User: A lysine on one of glutaredoxin's helices sits among the loops of this antibody Fv. What does the site around it want from a binder?

Target: MQPVEIYTQPRCGFCTAALRLLASKGAAVTEHDVSRTPGKRAEMMQRANGRRTTPQIFIGPTHVGGCDDLFALEDAGKLDALLRG

Starting Fv: VH: EVQLLESGGGLVQPGGSLRLSCAASGFTLLKYLMSWVRQAPGKGLEWVSSILGKGSLIYYADSVKGRFTISRDNSKNTLYLQMNSLRAEDTAVYYCARYEAFRRKKRLSDQVWGQGTTVTVSS VL: QAVLTQPASLSASPGASASLTCTLRSGINVGDYYIYWYQQKPGSPPQYLLRYKSDFDKQQGSGVPSRFSGSKDASANAGILLISGLQSEDEADYYCMIAGPDDDVFGGGTKLTVL

Computed backbone of the complex, before any changes:
Amino acid sequence: MQPVEIYTQPRCGFCTAALRLLASKGAAVTEHDVSRTPGKRAEMMQRANGRRTTPQIFIGPTHVGGCDDLFALEDAGKLDALLRG
Amino acid sequence: EVQLLESGGGLVQPGGSLRLSCAASGFTLLKYLMSWVRQAPGKGLEWVSSILGKGSLIYYADSVKGRFTISRDNSKNTLYLQMNSLRAEDTAVYYCARYEAFRRKKRLSDQVWGQGTTVTVSS
Amino acid sequence: QAVLTQPASLSASPGASASLTCTLRSGINVGDYYIYWYQQKPGSPPQYLLRYKSDFDKQQGSGVPSRFSGSKDASANAGILLISGLQSEDEADYYCMIAGPDDDVFGGGTKLTVL
């Protein structure tokens, strides 16, 4: 499976929902807490074309977007295939 | 009522250009994976392109890559397909389609297809 | 080397069942994908019928009768659309589709004739 990176923050319901979906797929997820790790918010914004909201999700080289975008891929039956690479 | 309405088809010479539009009503395009699918006369369905979100994910069929550009205007709730360098084999009915959506496996919305717009590429 | 292969035509009698197959090429495992099914009548856009990944992960399209169902034959590497209790209005073209990571792929379609 391709590695997954997710930028999160505390008390983020969308972050929790995205993490739960990714966990249900058995994905190898690296979580970047933008509130607790210096530089991670700037890193997220740079990689996500200036987007400031959490979560921001990357599957391998692909910027998926936020929670709604991840669920849209799941709904379209594309998430499992994207995770496989 | 959820609807998709394609327009912009017509007769064009090889090498020409057309822009197709797909006007959405009853829902907001931004949150869905949207696709163009075409069907040549007497032939089957062929996927052309898809777009998700604010354009973070865009995909093209190899047969159209470099010639077609998918886009959308969220203020007009409209999906576009810019078709350049058209060839005879691009002659088809072009459908726009929205994938269904779910929430915790409960369906929130159905899959929606438009009625299609016809593109004819001929001398 | 078509990614999805469907027989071009199939005939069945009213009241019988029809089993439409959608075979994935070697190297692509049917177990890994949702198999989407569409019905298309002449002069009309395709209509979504259902998708099937497993008995625990499937979805019927809104308003699609329960006599339409999906399954898989793992030994044949194929998705299956079963239409039971065939009616004359079931005469149509049927397409399967898989959603890949960066493309969607349709089968060539099966024309179902109800005689």

Model: That lysine, target K78, meets both the heavy chain (HC) and the light chain (LC) through packing, backbone hydrogen bonds and a salt bridge. Nearby, the binder hydrogen-bonds to the backbone of target D75 and A76. Numbering is sequential along each chain. All structures and outcomes here are computed, not measured.

User: What does LC A99->L do?

Model: LC A99, in CDR-L3, rests against target K78. The modelled interface deteriorates sharply, and no reliable binding pose emerges. The larger leucine may be hard to accommodate with the surrounding loop as it stands. The starting design remains the parent, the best design so far and the basis for further edits.

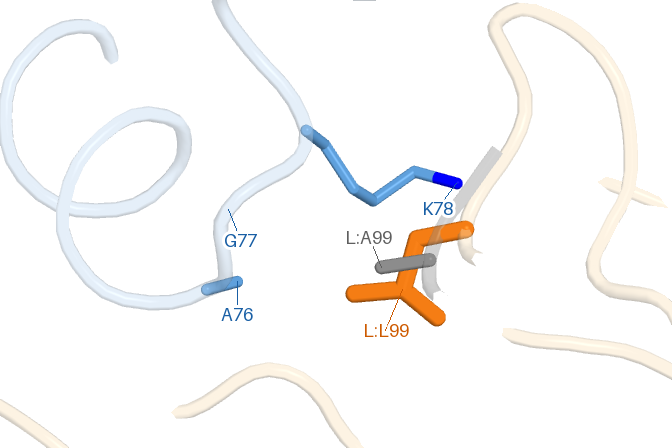
LC A99->L beside target A76, G77 and K78, with the old side chain gray, the new one orange and the target blue. Here and below, any dashes link polar atoms that lie close in one sampled model; the text counts only contacts that most of the models share.

User: And HC F102->H + LC D32->E?

Model: HC F102 in CDR-H3 lies against target D75, and LC D32 in CDR-L1 against target R84, each also bonding through its backbone. Predicted affinity is essentially unchanged, so the parent stays. Histidine adds a hydrogen bond to D75, where HC L108 now packs, while glutamate trades the backbone bond for a salt bridge with R84. These exchanges may simply balance.

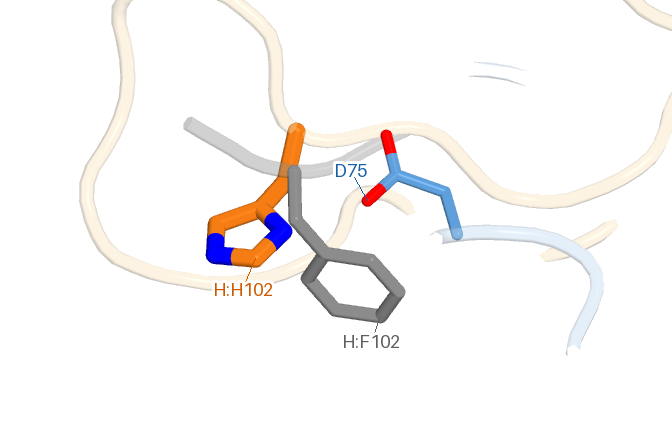
HC F102->H beside target D75.

User: What about LC G100->T?

Model: This CDR-L3 glycine hydrogen-bonds to target K78 through its backbone. The edit brings a large predicted loss, leaving the Fv without a dependable placement. Glycine permits tight turns and close approaches, which a branched threonine probably hinders.

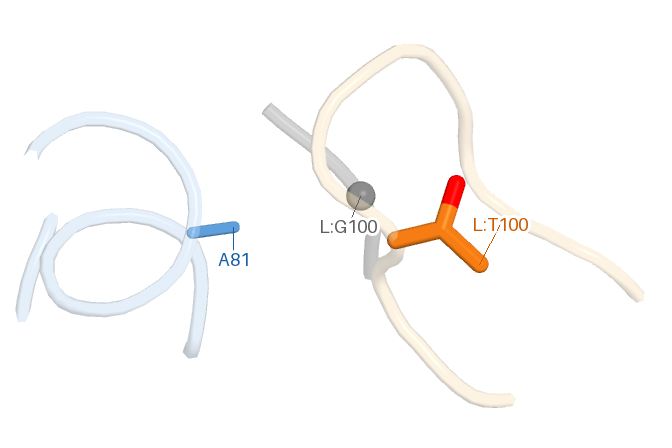
LC G100->T near target A81.

User: How does HC L33->Q + LC G100->D + LC D104->Q fare?

Model: All the original residues engage target K78: HC L33 in CDR-H1 by packing, LC G100 through its backbone and LC D104 by a salt bridge. The calculation strongly disfavors the variant and settles on no clear complex. Disturbing the lysine's surroundings is the likely cause, though no single edit can be blamed.

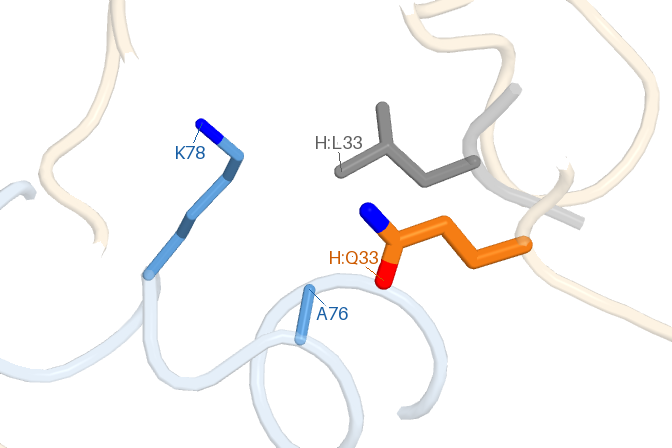
HC L33->Q beside target A76 and K78.

User: What happens with HC F102->N + LC Y34->L?

Model: HC F102 contacts target D75, and LC Y34 in CDR-L1 covers target G77. The modelled interface holds about level, and the parent is kept. Asparagine retains the backbone bond, leucine still covers G77, and HC L108 again reaches D75. Neither aromatic ring seems essential.

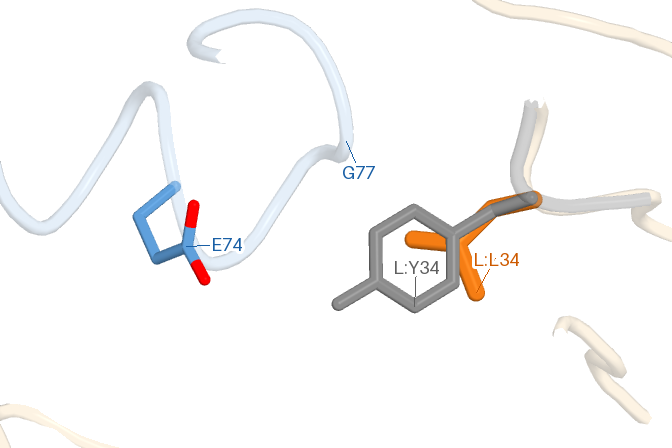
LC Y34->L near target E74 and G77.

User: And HC Y99->S + LC R51->V?

Model: HC Y99 in CDR-H3 leans on target A76, while the framework residue LC R51 hydrogen-bonds to the backbone of target D75. This pair is expected to reduce affinity greatly, and it yields no trustworthy pose. Serine offers little packing surface and valine's side chain cannot donate a hydrogen bond, so either could be responsible.

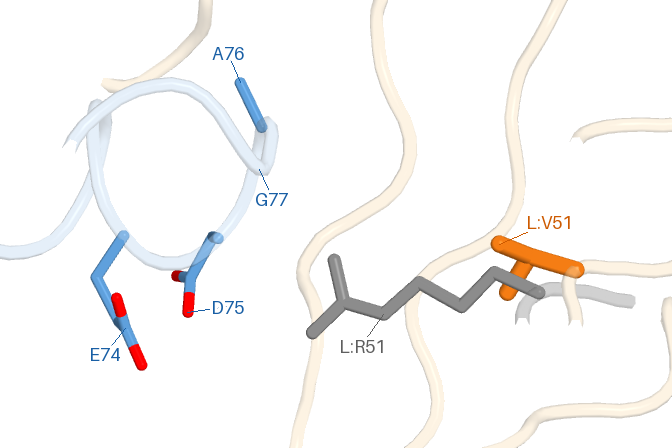
LC R51->V beside target E74, D75, A76 and G77.

User: What of HC K31->Y + LC Y34->N + LC D104->K?

Model: HC K31 in CDR-H1 forms a salt bridge with target D68, LC Y34 covers target G77, and LC D104 pairs with target K78. There is a large predicted loss, with no settled pose to inspect. Both salt bridges lose a partner, and a lysine facing K78 plausibly adds repulsion, but the effects cannot be separated.

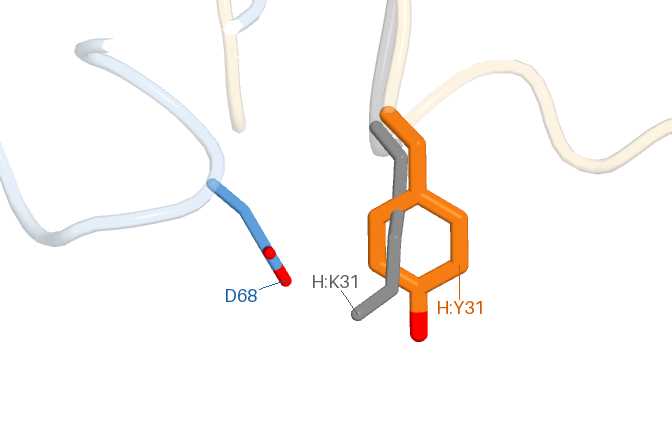
HC K31->Y near target D68, with the variant laid onto the parent's pose.

User: What does LC P101->T do alone?

Model: This CDR-L3 proline sits against target A81. The modelled interface deteriorates badly, and the binding geometry becomes uncertain. Threonine branches right next to the backbone, which may distort the loop that holds target K78.

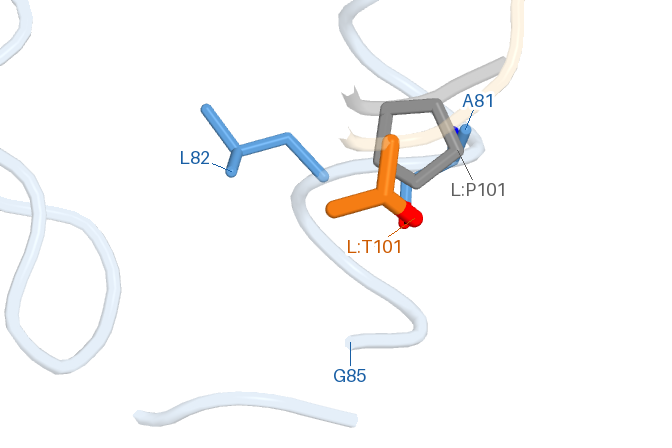
LC P101->T near target A81, L82 and G85.

User: How about HC Y99->F + HC F102->Y?

Model: These CDR-H3 rings touch target A76 and D75, respectively. The swap is heavily disfavored by the calculation, which finds no convincing pose. It only removes one hydroxyl and adds another, and the parent's contacts do not explain so large an effect.

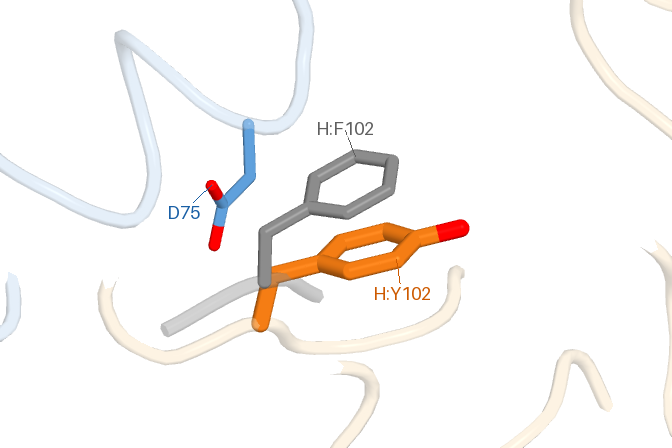
HC F102->Y beside target D75.

User: And LC Y34->E + LC G100->D?

Model: LC Y34 lies over target G77, and the LC G100 backbone bonds to target K78. The edits are expected to reduce affinity severely, with no reliable complex predicted. Every replacement of this glycine accompanies a large loss, suggesting that the loop needs it, although extra negative charge near the target's acidic residues could also hurt.

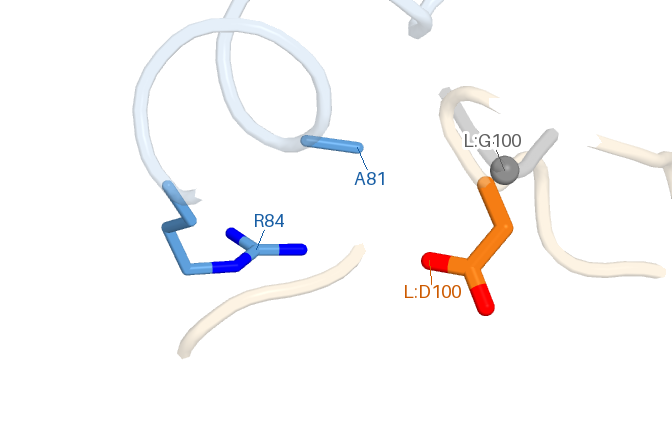
LC G100->D near target A81 and R84.

User: What about HC G55->S + HC F102->R?

Model: HC G55 in CDR-H2 has no consistent target contact, while HC F102 packs and bonds with target D75. The modelled interface improves greatly, and this variant becomes the parent. Serine makes no steady contact either, and arginine keeps the backbone bond. HC L108 gains packing with D75, and HC L57 leaves target T62.

A positive charge may suit this acidic patch, though no salt bridge appears, or serine may steady its loop. Neither edit is isolated, and the L108 contact also occurs in variants with no predicted gain.

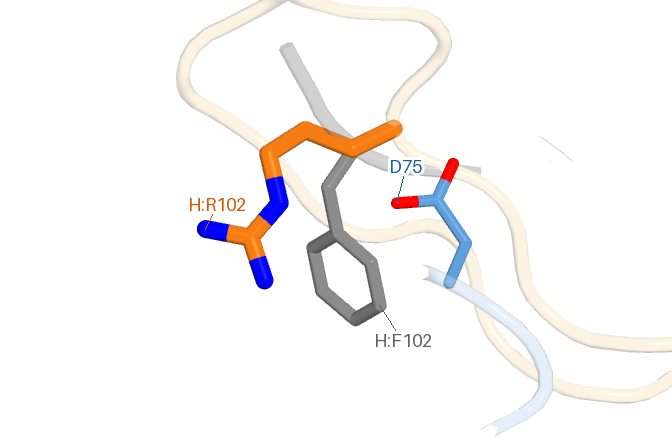
HC F102->R beside target D75.

User: What does HC E100->P do to this parent?

Model: HC E100 in CDR-H3 only grazes target D75 and A76. The result is a predicted gain, and the edit is carried forward. Proline touches them just as lightly, so contacts do not account for it. It may stiffen the loop or relieve repulsion by removing an acid near D75.

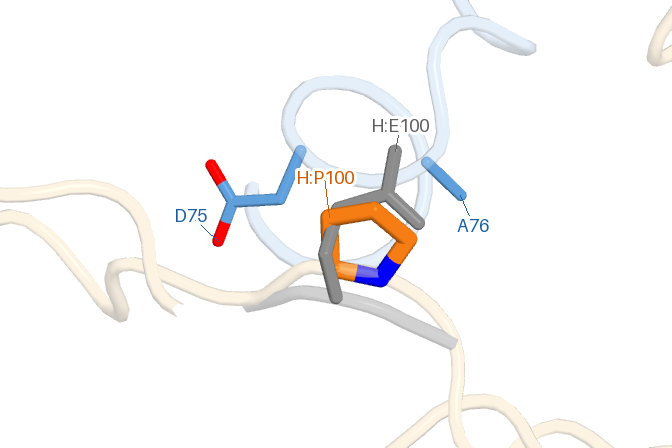
HC E100->P near target D75 and A76.

User: And HC L52->F + HC R104->F + LC P101->V?

Model: In the current parent, HC L52 in CDR-H2 nestles against target D69, A72 and L73. HC R104 in CDR-H3 lies along target F14 and F71, and LC P101 meets target A81 and L82. The calculation strongly disfavors this combination. HC F52 retains only L73, and HC F104 merely brushes target D68, although valine keeps the proline's contacts and HC K54 gains a backbone bond to D69. Lost heavy-chain packing is a plausible cause, but valine also branches as threonine does and may strain CDR-L3.

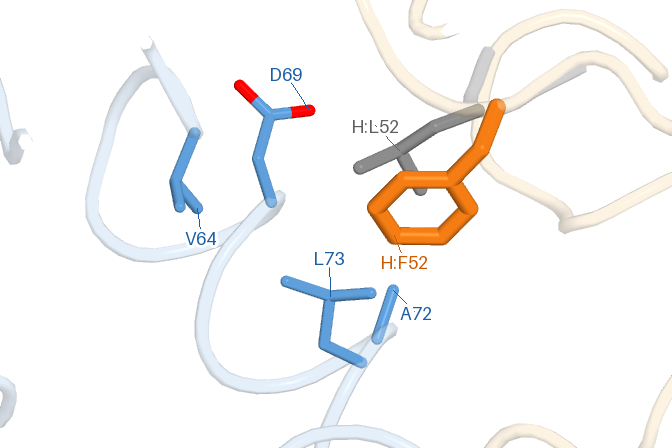
HC L52->F among target V64, D69, A72 and L73.

User: How does HC K54->G + HC S55->T + LC P101->A compare?

Model: In CDR-H2, the HC K54 backbone bonds to target R51, which HC S55 just skims. LC P101 rests on target A81 and L82. There is no clear predicted gain or loss, so the parent stands. Glycine keeps the backbone bond and adds one to target D69, threonine packs against target V64 and D69, and alanine preserves the proline's contacts. Added contacts need not raise predicted affinity.

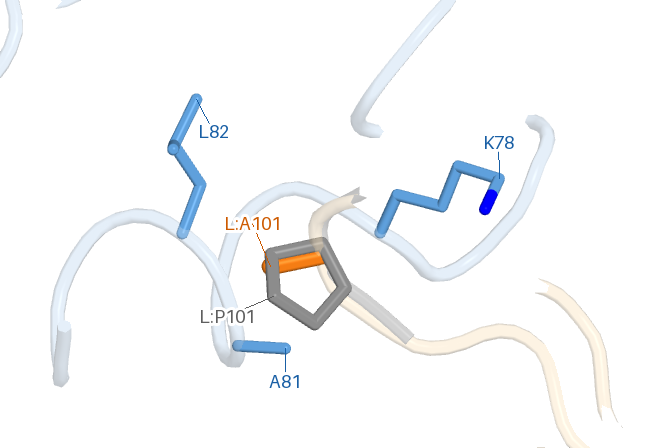
LC P101->A near target K78, A81 and L82.

User: What about LC P101->M + LC D103->Q?

Model: LC P101 touches target A81 and L82, and its loop neighbor LC D103 makes a backbone bond to target K78. The modelled interface is about as good as before, and neither edit is kept. Methionine extends the packing to target G85, while glutamine hardly reaches K78. The changes may offset each other, or both may matter little.

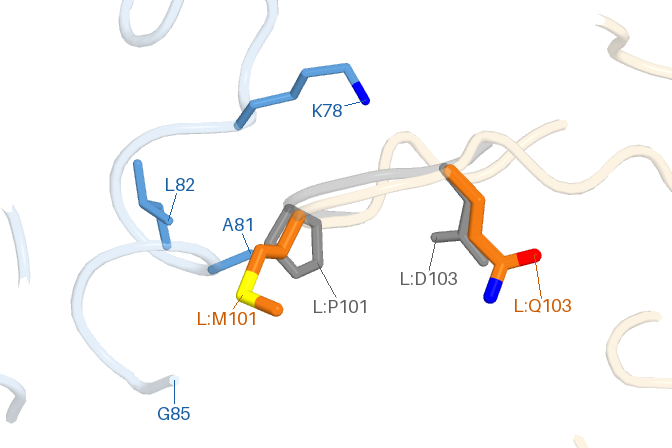
LC P101->M + LC D103->Q near target K78, A81, L82 and G85.

User: And HC L52->K + LC R51->K + LC A99->S?

Model: HC L52 contacts target D69, A72 and L73, LC R51 bonds to the target D75 backbone, and LC A99 adjoins target K78. A steep predicted loss follows, with no well-defined pose. Possible causes include a charge against hydrophobic L73, a lysine unable to reproduce arginine's hydrogen bond, and a polar serine replacing nonpolar packing.

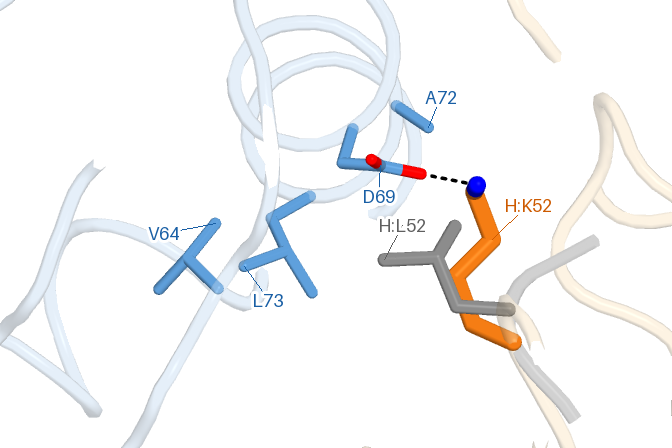
HC L52->K among target V64, D69, A72 and L73.

User: What happens with HC L29->F + LC A99->L + LC P101->A?

Model: HC L29 in CDR-H1 has no lasting target contact, LC A99 touches target K78, and LC P101 meets target A81 and L82. The variant is expected to enhance affinity and becomes the parent. Leucine packs against target A76 as well as K78, alanine makes a backbone bond to K78 and touches target G85, and HC F29 still lacks a steady contact. HC Y59 now packs against K78 in place of HC L33 and HC Y99, and HC R103 loses a backbone bond to target D75.

LC A99->L alone is strongly disfavored in the starting design, so context matters. Removing the nearby proline may make room for leucine, though the new or inherited heavy-chain edits could also contribute.

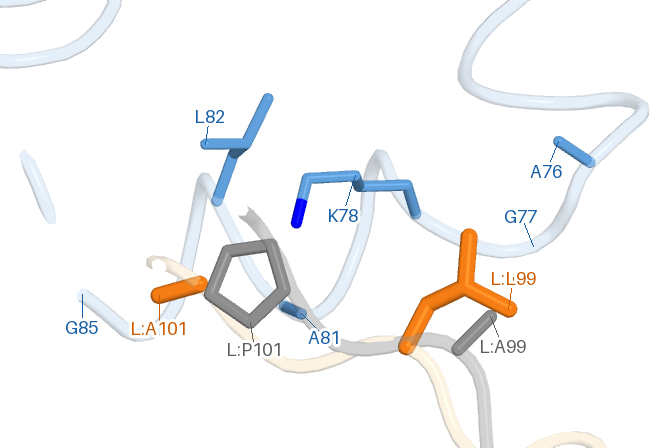
LC P101->A + LC A99->L near target A76, G77, K78, A81, L82 and G85.

User: Which design is best overall?

Model: That variant, with a confidently modelled interface and a large predicted gain over the start. It carries HC L29->F + HC G55->S + HC E100->P + HC F102->R + LC A99->L + LC P101->A.

Final Fv: VH: EVQLLESGGGLVQPGGSLRLSCAASGFTFLKYLMSWVRQAPGKGLEWVSSILGKSSLIYYADSVKGRFTISRDNSKNTLYLQMNSLRAEDTAVYYCARYPARRRKKRLSDQVWGQGTTVTVSS VL: QAVLTQPASLSASPGASASLTCTLRSGINVGDYYIYWYQQKPGSPPQYLLRYKSDFDKQQGSGVPSRFSGSKDASANAGILLISGLQSEDEADYYCMILGADDDVFGGGTKLTVL

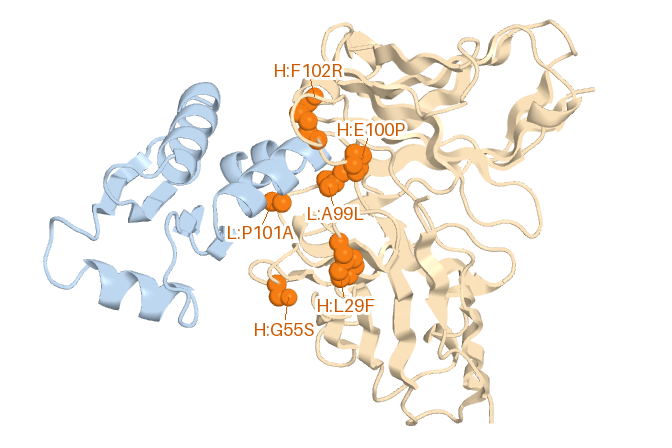
The whole final complex, with the target pale blue, the binder pale orange and side chains that differ from the start as orange spheres.

User: So what does this target want from a binder?

Model: The predictions favor enclosing target K78 with an acid at LC 104, glycine at LC 100 and nonpolar packing at LC 99, where leucine is favored only alongside other edits, including alanine at LC 101. Next to the lysine, they favor keeping LC R51 and LC Y36 as hydrogen-bond donors to the target backbone, HC Y99 against target A76, and tyrosine or leucine at LC 34 over target G77. The best model also retains HC L52 against target L73 and a salt bridge from LC K53 to target D80.

Near target D75, proline is favored over glutamate at HC 100. HC 102 keeps its backbone bond with several side chains, and arginine there is favored together with serine at HC 55.

The calculation argues against replacing LC G100 or putting threonine, and perhaps valine, at LC 101. Less certainly, since those edits come in combinations, it also disfavors removing the LC D104 charge or replacing LC R51, HC Y99 or HC L52.